Mutating a nanobody at its interface with toxin YoeB

The site on YoeB, a toxin from Enterobacterales, posed a problem of mixed chemistry. Leucines on its strands and loops lay among arginines, lysines and glutamates, so a binder had to cover nonpolar surface while accommodating charges of both signs. All structures and effects described here came from computation, and none was measured by experiment.

Target sequence: MPFSFDDAAARQNWEKGKSLSVPPAGMRKYHDWRRYVLGGRTPADAARLTGDMNYEQLRGNGNLYSVRLTQQHRVLFSVEGMTVKVLEIGGHY

Starting nanobody: QVQLQESGGGLVQAGGSLRLSCAASGNISSSSARGWYRQAPGKEREFVAAISYSGETVYADSVKGRFTISRDNAKNTVYLQMNSLKPEDTAVYYCASISSKYWGQGTQVTVSS

Modelled complex:
Amino acid sequence: MPFSFDDAAARQNWEKGKSLSVPPAGMRKYHDWRRYVLGGRTPADAARLTGDMNYEQLRGNGNLYSVRLTQQHRVLFSVEGMTVKVLEIGGHY
Amino acid sequence: QVQLQESGGGLVQAGGSLRLSCAASGNISSSSARGWYRQAPGKEREFVAAISYSGETVYADSVKGRFTISRDNAKNTVYLQMNSLKPEDTAVYYCASISSKYWGQGTQVTVSS
């Protein structure tokens, strides 16, 4: 069973300017990554296939991860069961 | 320039409750995701809870059902309500602005049996 995304609130916040502005090329990476995951890849494999996303687990043995969209923008998310729960798009690194 | 200030720590008996607060200065964006981490003596700092700007939450398995993270975006302040405390919860608790990797100085929580 492929992963699902819970990202509506985070995407709405980005669209309304509540997050750091991500250039169009960065948002294309987000959508490509998301598309790979919905197509059956793990978030890590999807990041590798999209390229240049620097997938990492964040400090603290928590269920928090990030991928990079640009040198200065990233996505913060958790993986809960088979759901990618996106907390923030465009966080500054 | 600092930036995150924790308060509300202390000594409490097992089964008791504490509420931690974390006020952020204007240098830390109110739209950033916030979290709580903790570090017990001799252990690595571990994740406790996170909350997005819109209020979506993530908890460590060890605290689910007992701890509640919340935020007041107008005050740029994050809270951790800790109920049903156990001696294993004894640690220094740090608040964080997760994406920007800013940390507070920590507040001690000690749970006696």

Residues were numbered sequentially along each chain, without an antibody numbering scheme. Each mutant was made from, and compared with, the best design so far, called the reference. The starting nanobody was the first reference.

S52→L in CDR2 was predicted to render the binder far less potent at binding the target. The serine had rested against target L87, and with leucine the complex had no reliable pose. Although leucine could suit a nonpolar neighbor, it may have been too bulky here.

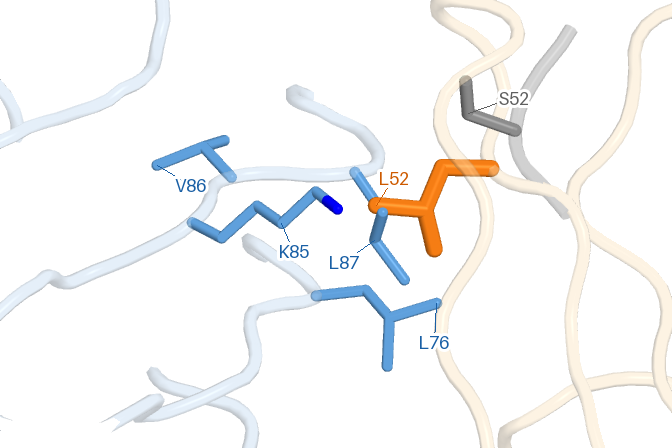
S52→L overlaid on the earlier pose near target L76, K85, V86 and L87, with the old side chain gray, the new one orange and target residues blue. Here and below, any dashes link polar atoms that lie close in one sampled model; the text goes by what most predictions agree on, which may be fewer bonds.

In the modelled complex, the I98→K mutant bound far less favorably than the reference. This CDR3 isoleucine had nestled against target L64 and L76, whereas the lysine mutant found no convincing placement. Burying a charged amine between leucines would be costly, which was a likely cause.

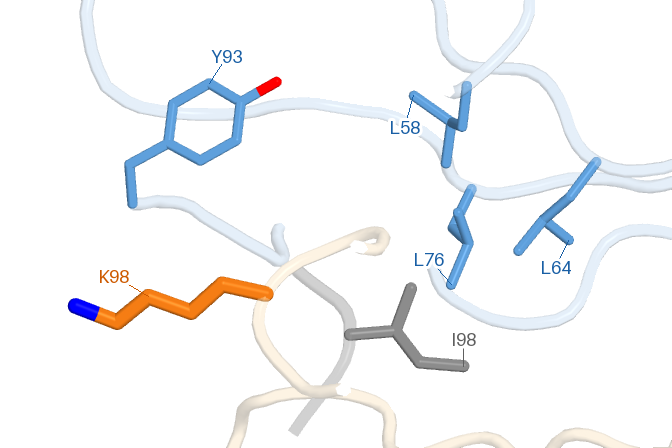
I98→K with target L58, L64, L76 and Y93.

K101→R, also in CDR3, was probably a neutral change for predicted binding. The lysine had lain against target Y93, close to the like charge of target R74. Arginine gave up both contacts for a salt bridge with target E56. The gains and losses apparently balanced, and the lysine was retained.

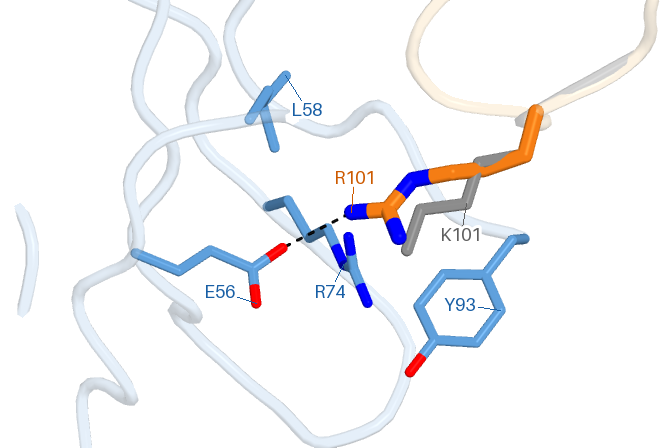
K101→R with target E56, L58, R74 and Y93.

Under I98→G, the computed interface became much weaker. Glycine removed the side chain that had met target L64 and L76, and no dependable pose remained. It may also have loosened the loop. Together with the lysine mutant, this suggested that the position needed nonpolar bulk.

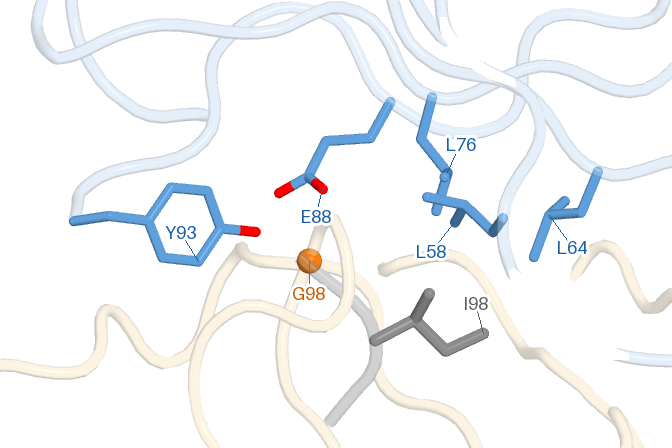
I98→G with target L58, L64, L76, E88 and Y93.

S99→F in CDR3 was expected to leave the binder holding the target more tightly. The serine had hydrogen-bonded to target E88 and touched G91. Phenylalanine instead lay against target L58, S66, R74 and L76, where its ring could plausibly cover both the leucines and part of the arginine.

The whole binder shifted as well. Its Y37 met target R59, its A50 met target L64, and its R45 made a backbone hydrogen bond to target N61. Binder S31 lost its bond to the backbone of target K18, and binder F47 left target G60 and G62. The gain may therefore have reflected the new pose as well as the ring itself. This mutant became the reference.

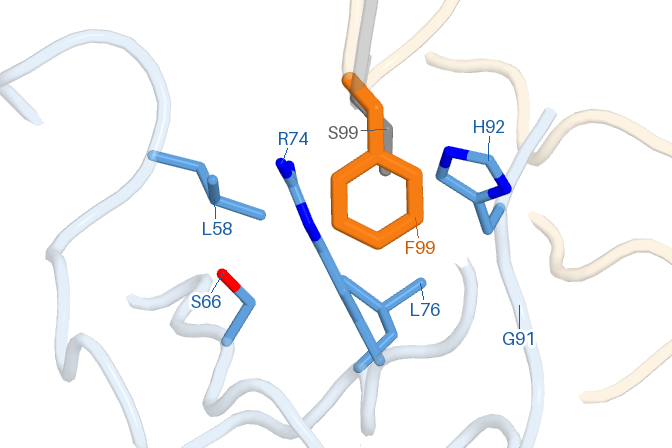
S99→F with target L58, S66, R74, L76, G91 and H92, the old binder overlaid on the new pose.

In the S52→W mutant, the predicted interaction with the target was greatly weakened. In the shifted pose, the serine had hydrogen-bonded to the backbone of target L87 and fitted against L87 and E88. With tryptophan the binder could not be placed with confidence, probably because the indole did not fit so close to the strand.

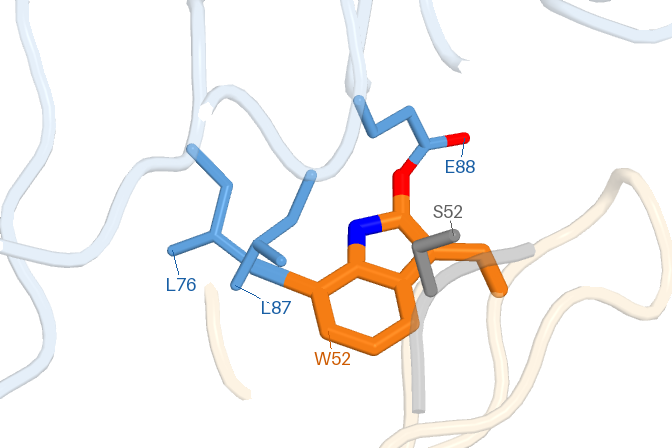
S52→W with target L76, L87 and E88.

S97→W in CDR3 rendered the binder less potent in the prediction. The backbone of S97 had hydrogen-bonded to target R59, but tryptophan made no lasting target contact. Binder Y102 also lost its backbone bond to R59, and binder A50 left target L64. The large ring may have disturbed the loop conformation that presented backbone groups to the arginine.

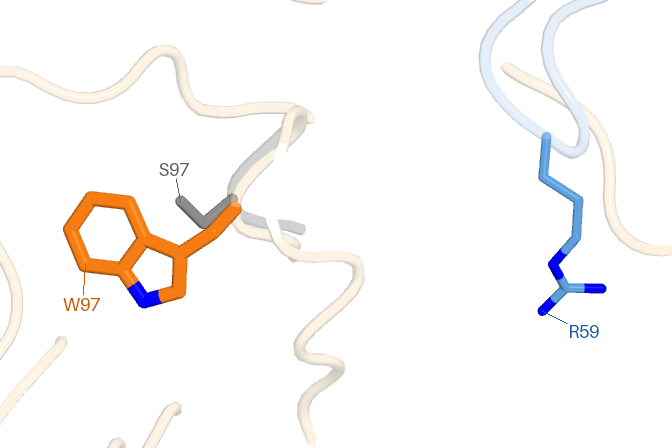
S97→W with target R59.

The mutant combining S54→K, E56→P, V58→Q and K101→F bound far less favorably than the reference when modelled, and gave no trustworthy pose. In CDR2, S54 had hydrogen-bonded to target N13 and E88 and touched K18. Binder E56 had bonded to N13 and lain against target A9 and L87, and V58 had also rested on L87. K101 had only grazed target R59. A lysine beside K18, a backbone-restricting proline or an amide against a leucine could each have done harm, but their effects could not be separated.

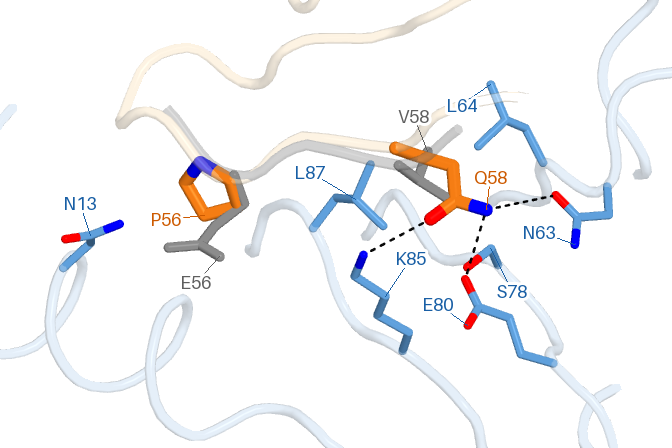
V58→Q and E56→P with target N13, N63, L64, S78, E80, K85 and L87.

E56→I alone probably made a better binder, according to the prediction. Isoleucine gave up the glutamate's hydrogen bond to target N13, kept its contacts with A9 and L87, and added A10. A branched hydrocarbon seemed better suited than a carboxylate to this patch between helix and strand. The gain came even though binder A50 lost touch with target L64, and the mutant became the reference.

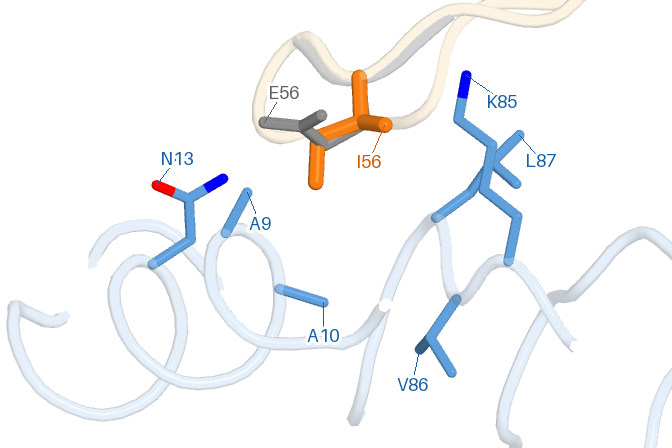
E56→I with target A9, A10, N13, K85, V86 and L87.

Under T57→Q in CDR2, the modelled interface became neither appreciably stronger nor weaker. Both residues hydrogen-bonded to target K85 through their backbone, which probably explained why the side chain mattered little. The threonine stayed.

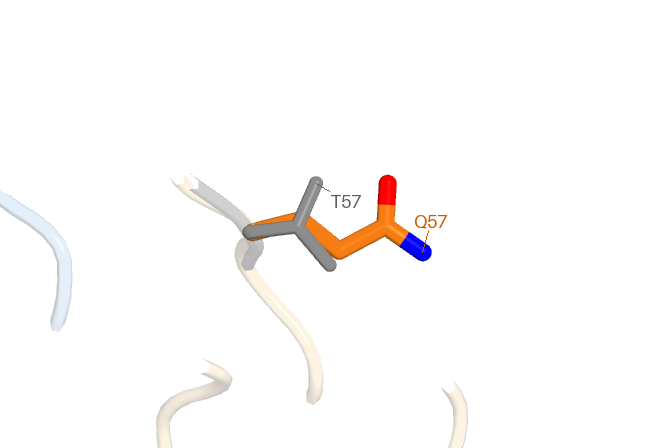
T57→Q, with no target residue close enough to be drawn.

S52→I was predicted to leave the binder holding the target far less tightly. In this reference, the serine had hydrogen-bonded to target E88 as well as to the backbone of L87. Isoleucine yielded no credible pose. Like leucine and tryptophan, it lacked the hydroxyl and presumably needed more room than was available.

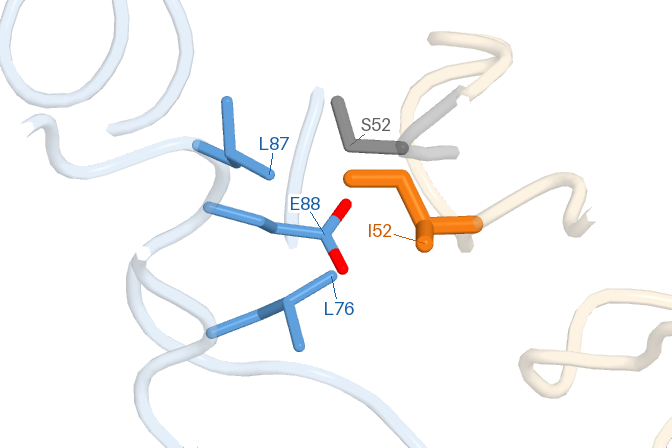
S52→I with target L76, L87 and E88.

In the mutant carrying S31→R, S32→D, K101→S and Y102→L, the computed interaction was strengthened. In CDR1, both serines had only brushed target H92. R31 now lay against target L20, perhaps through the hydrocarbon part of its side chain, while D32 had no stable contact. In CDR3, S101 grazed target R59 as the lysine had, and L102 kept the tyrosine's backbone bond to it. Binder A50 also regained target L64.

The new contact with L20 and the removal of a positive charge near R59 were both possible contributors, but no single mutation could be credited. All four were carried forward in the new reference.

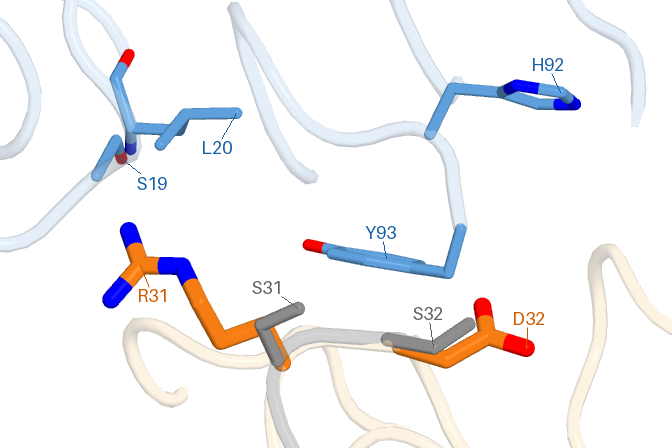
S31→R and S32→D with target S19, L20, H92 and Y93.

S52→F rendered the binder far less potent by prediction. The serine's bonds to target L87 and E88 disappeared, and the ring settled against target L58 and L76 in a shifted pose. Binder Y37, F47 and Y53 made new contacts with target R59, N61 and S19, respectively. However, binder R45 lost its bond to N61, S54 lost its bond to target N13, and A50 left target L64. The ring apparently found nonpolar partners only by displacing a better arrangement.

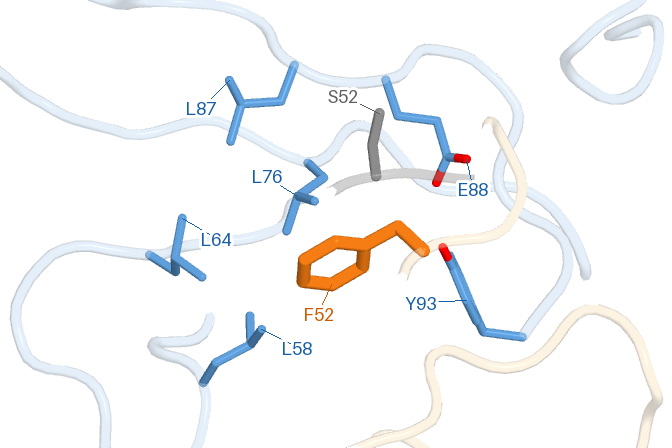
S52→F with target L58, L64, L76, L87, E88 and Y93.

In the computed complex, the S52→R mutant bound far less favorably than the reference. Arginine might in principle have paired with target E88, but no well-defined pose replaced the one in which serine bonded to L87 and E88. Aliphatic, aromatic and charged replacements had now all fared badly, which pointed to size or the missing hydroxyl as the common cause.

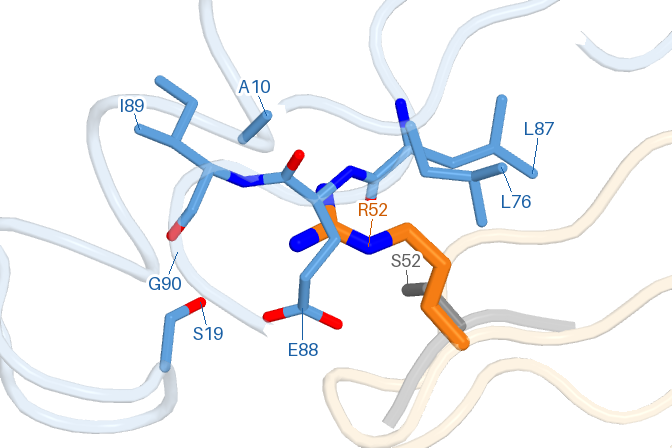
S52→R overlaid on the earlier pose near target A10, S19, L76, L87, E88, I89 and G90.

The combination of S54→R, A96→Y, F99→N and L102→W probably made a much worse binder, as modelled. R54 still touched target N13 and K18 and bonded to the K18 backbone, but lacked the serine's hydrogen bonds to N13 and E88. Y96 lay against target R59, which alanine had hardly reached. N99 offered a hydrogen bond to target R74 in place of the ring's broad packing, and W102 lost the backbone bond to R59.

Elsewhere, binder V58 and I98 gained target S78 and L76, respectively, while R45 lost target N61 and S52 lost E88. Removing the F99 ring was a plausible cause, given its earlier benefit, but this mutant did not isolate it.

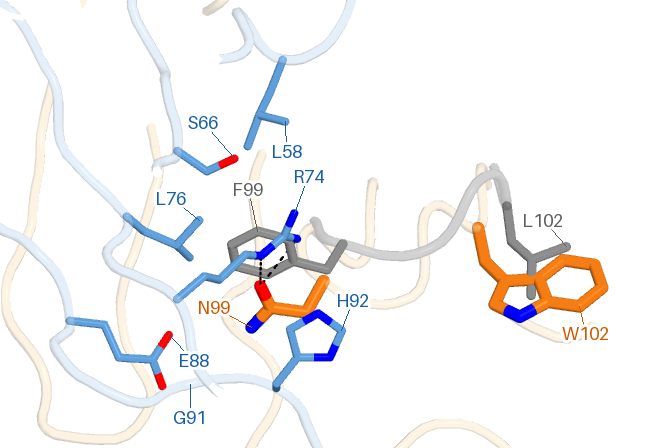
F99→N and L102→W with target L58, S66, R74, L76, E88, G91 and H92.

Under D32→Y, the predicted interface became weaker, and the aspartate was kept. It had made no consistent target contact, and tyrosine only skimmed target H92. Binder A50 again left target L64, but that had also happened with the favorable E56→I, so the contacts did not explain the result well.

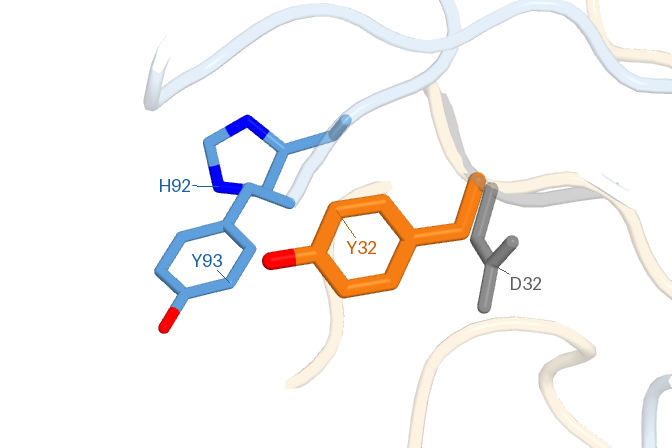
D32→Y with target H92 and Y93.

The best design overall carried S31→R, S32→D, E56→I, S99→F, K101→S and Y102→L. It was predicted to bind far better than the starting nanobody, with a confidently modelled interface.

Final nanobody: QVQLQESGGGLVQAGGSLRLSCAASGNISSRDARGWYRQAPGKEREFVAAISYSGITVYADSVKGRFTISRDNAKNTVYLQMNSLKPEDTAVYYCASIFSSLWGQGTQVTVSS

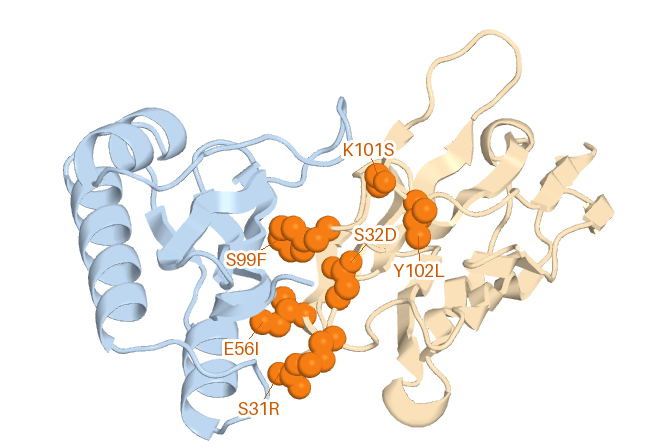
The final complex, with the target pale blue, the binder pale orange and side chains that differ from the start as orange spheres.

The predictions favored nonpolar side chains over the target's leucines and alanines. In CDR3, these were an aromatic ring at 99, against target L58, S66, R74 and L76, and an isoleucine at 98, against L58 and L64. In CDR2, isoleucine was preferred to glutamate at 56, facing target A9, A10 and L87. Beside it, the small hydroxyl side chain of S52 fitted against target L87 and E88. Binder S54 bonded to target N13 and E88, though it was never changed alone.

Backbone hydrogen bonds supplied much of the rest, from binder Y53 to target E88, T57 to K85, R45 to N61, and S97, S100 and L102 to R59. Framework Y37 and W103 also lay against target R59, and framework K64 formed a salt bridge with target E80. Positions 57 and 101 tolerated the single substitutions tried. The predictions argued against larger residues at 52, lysine or glycine at 98, tryptophan at 97 and tyrosine at 32.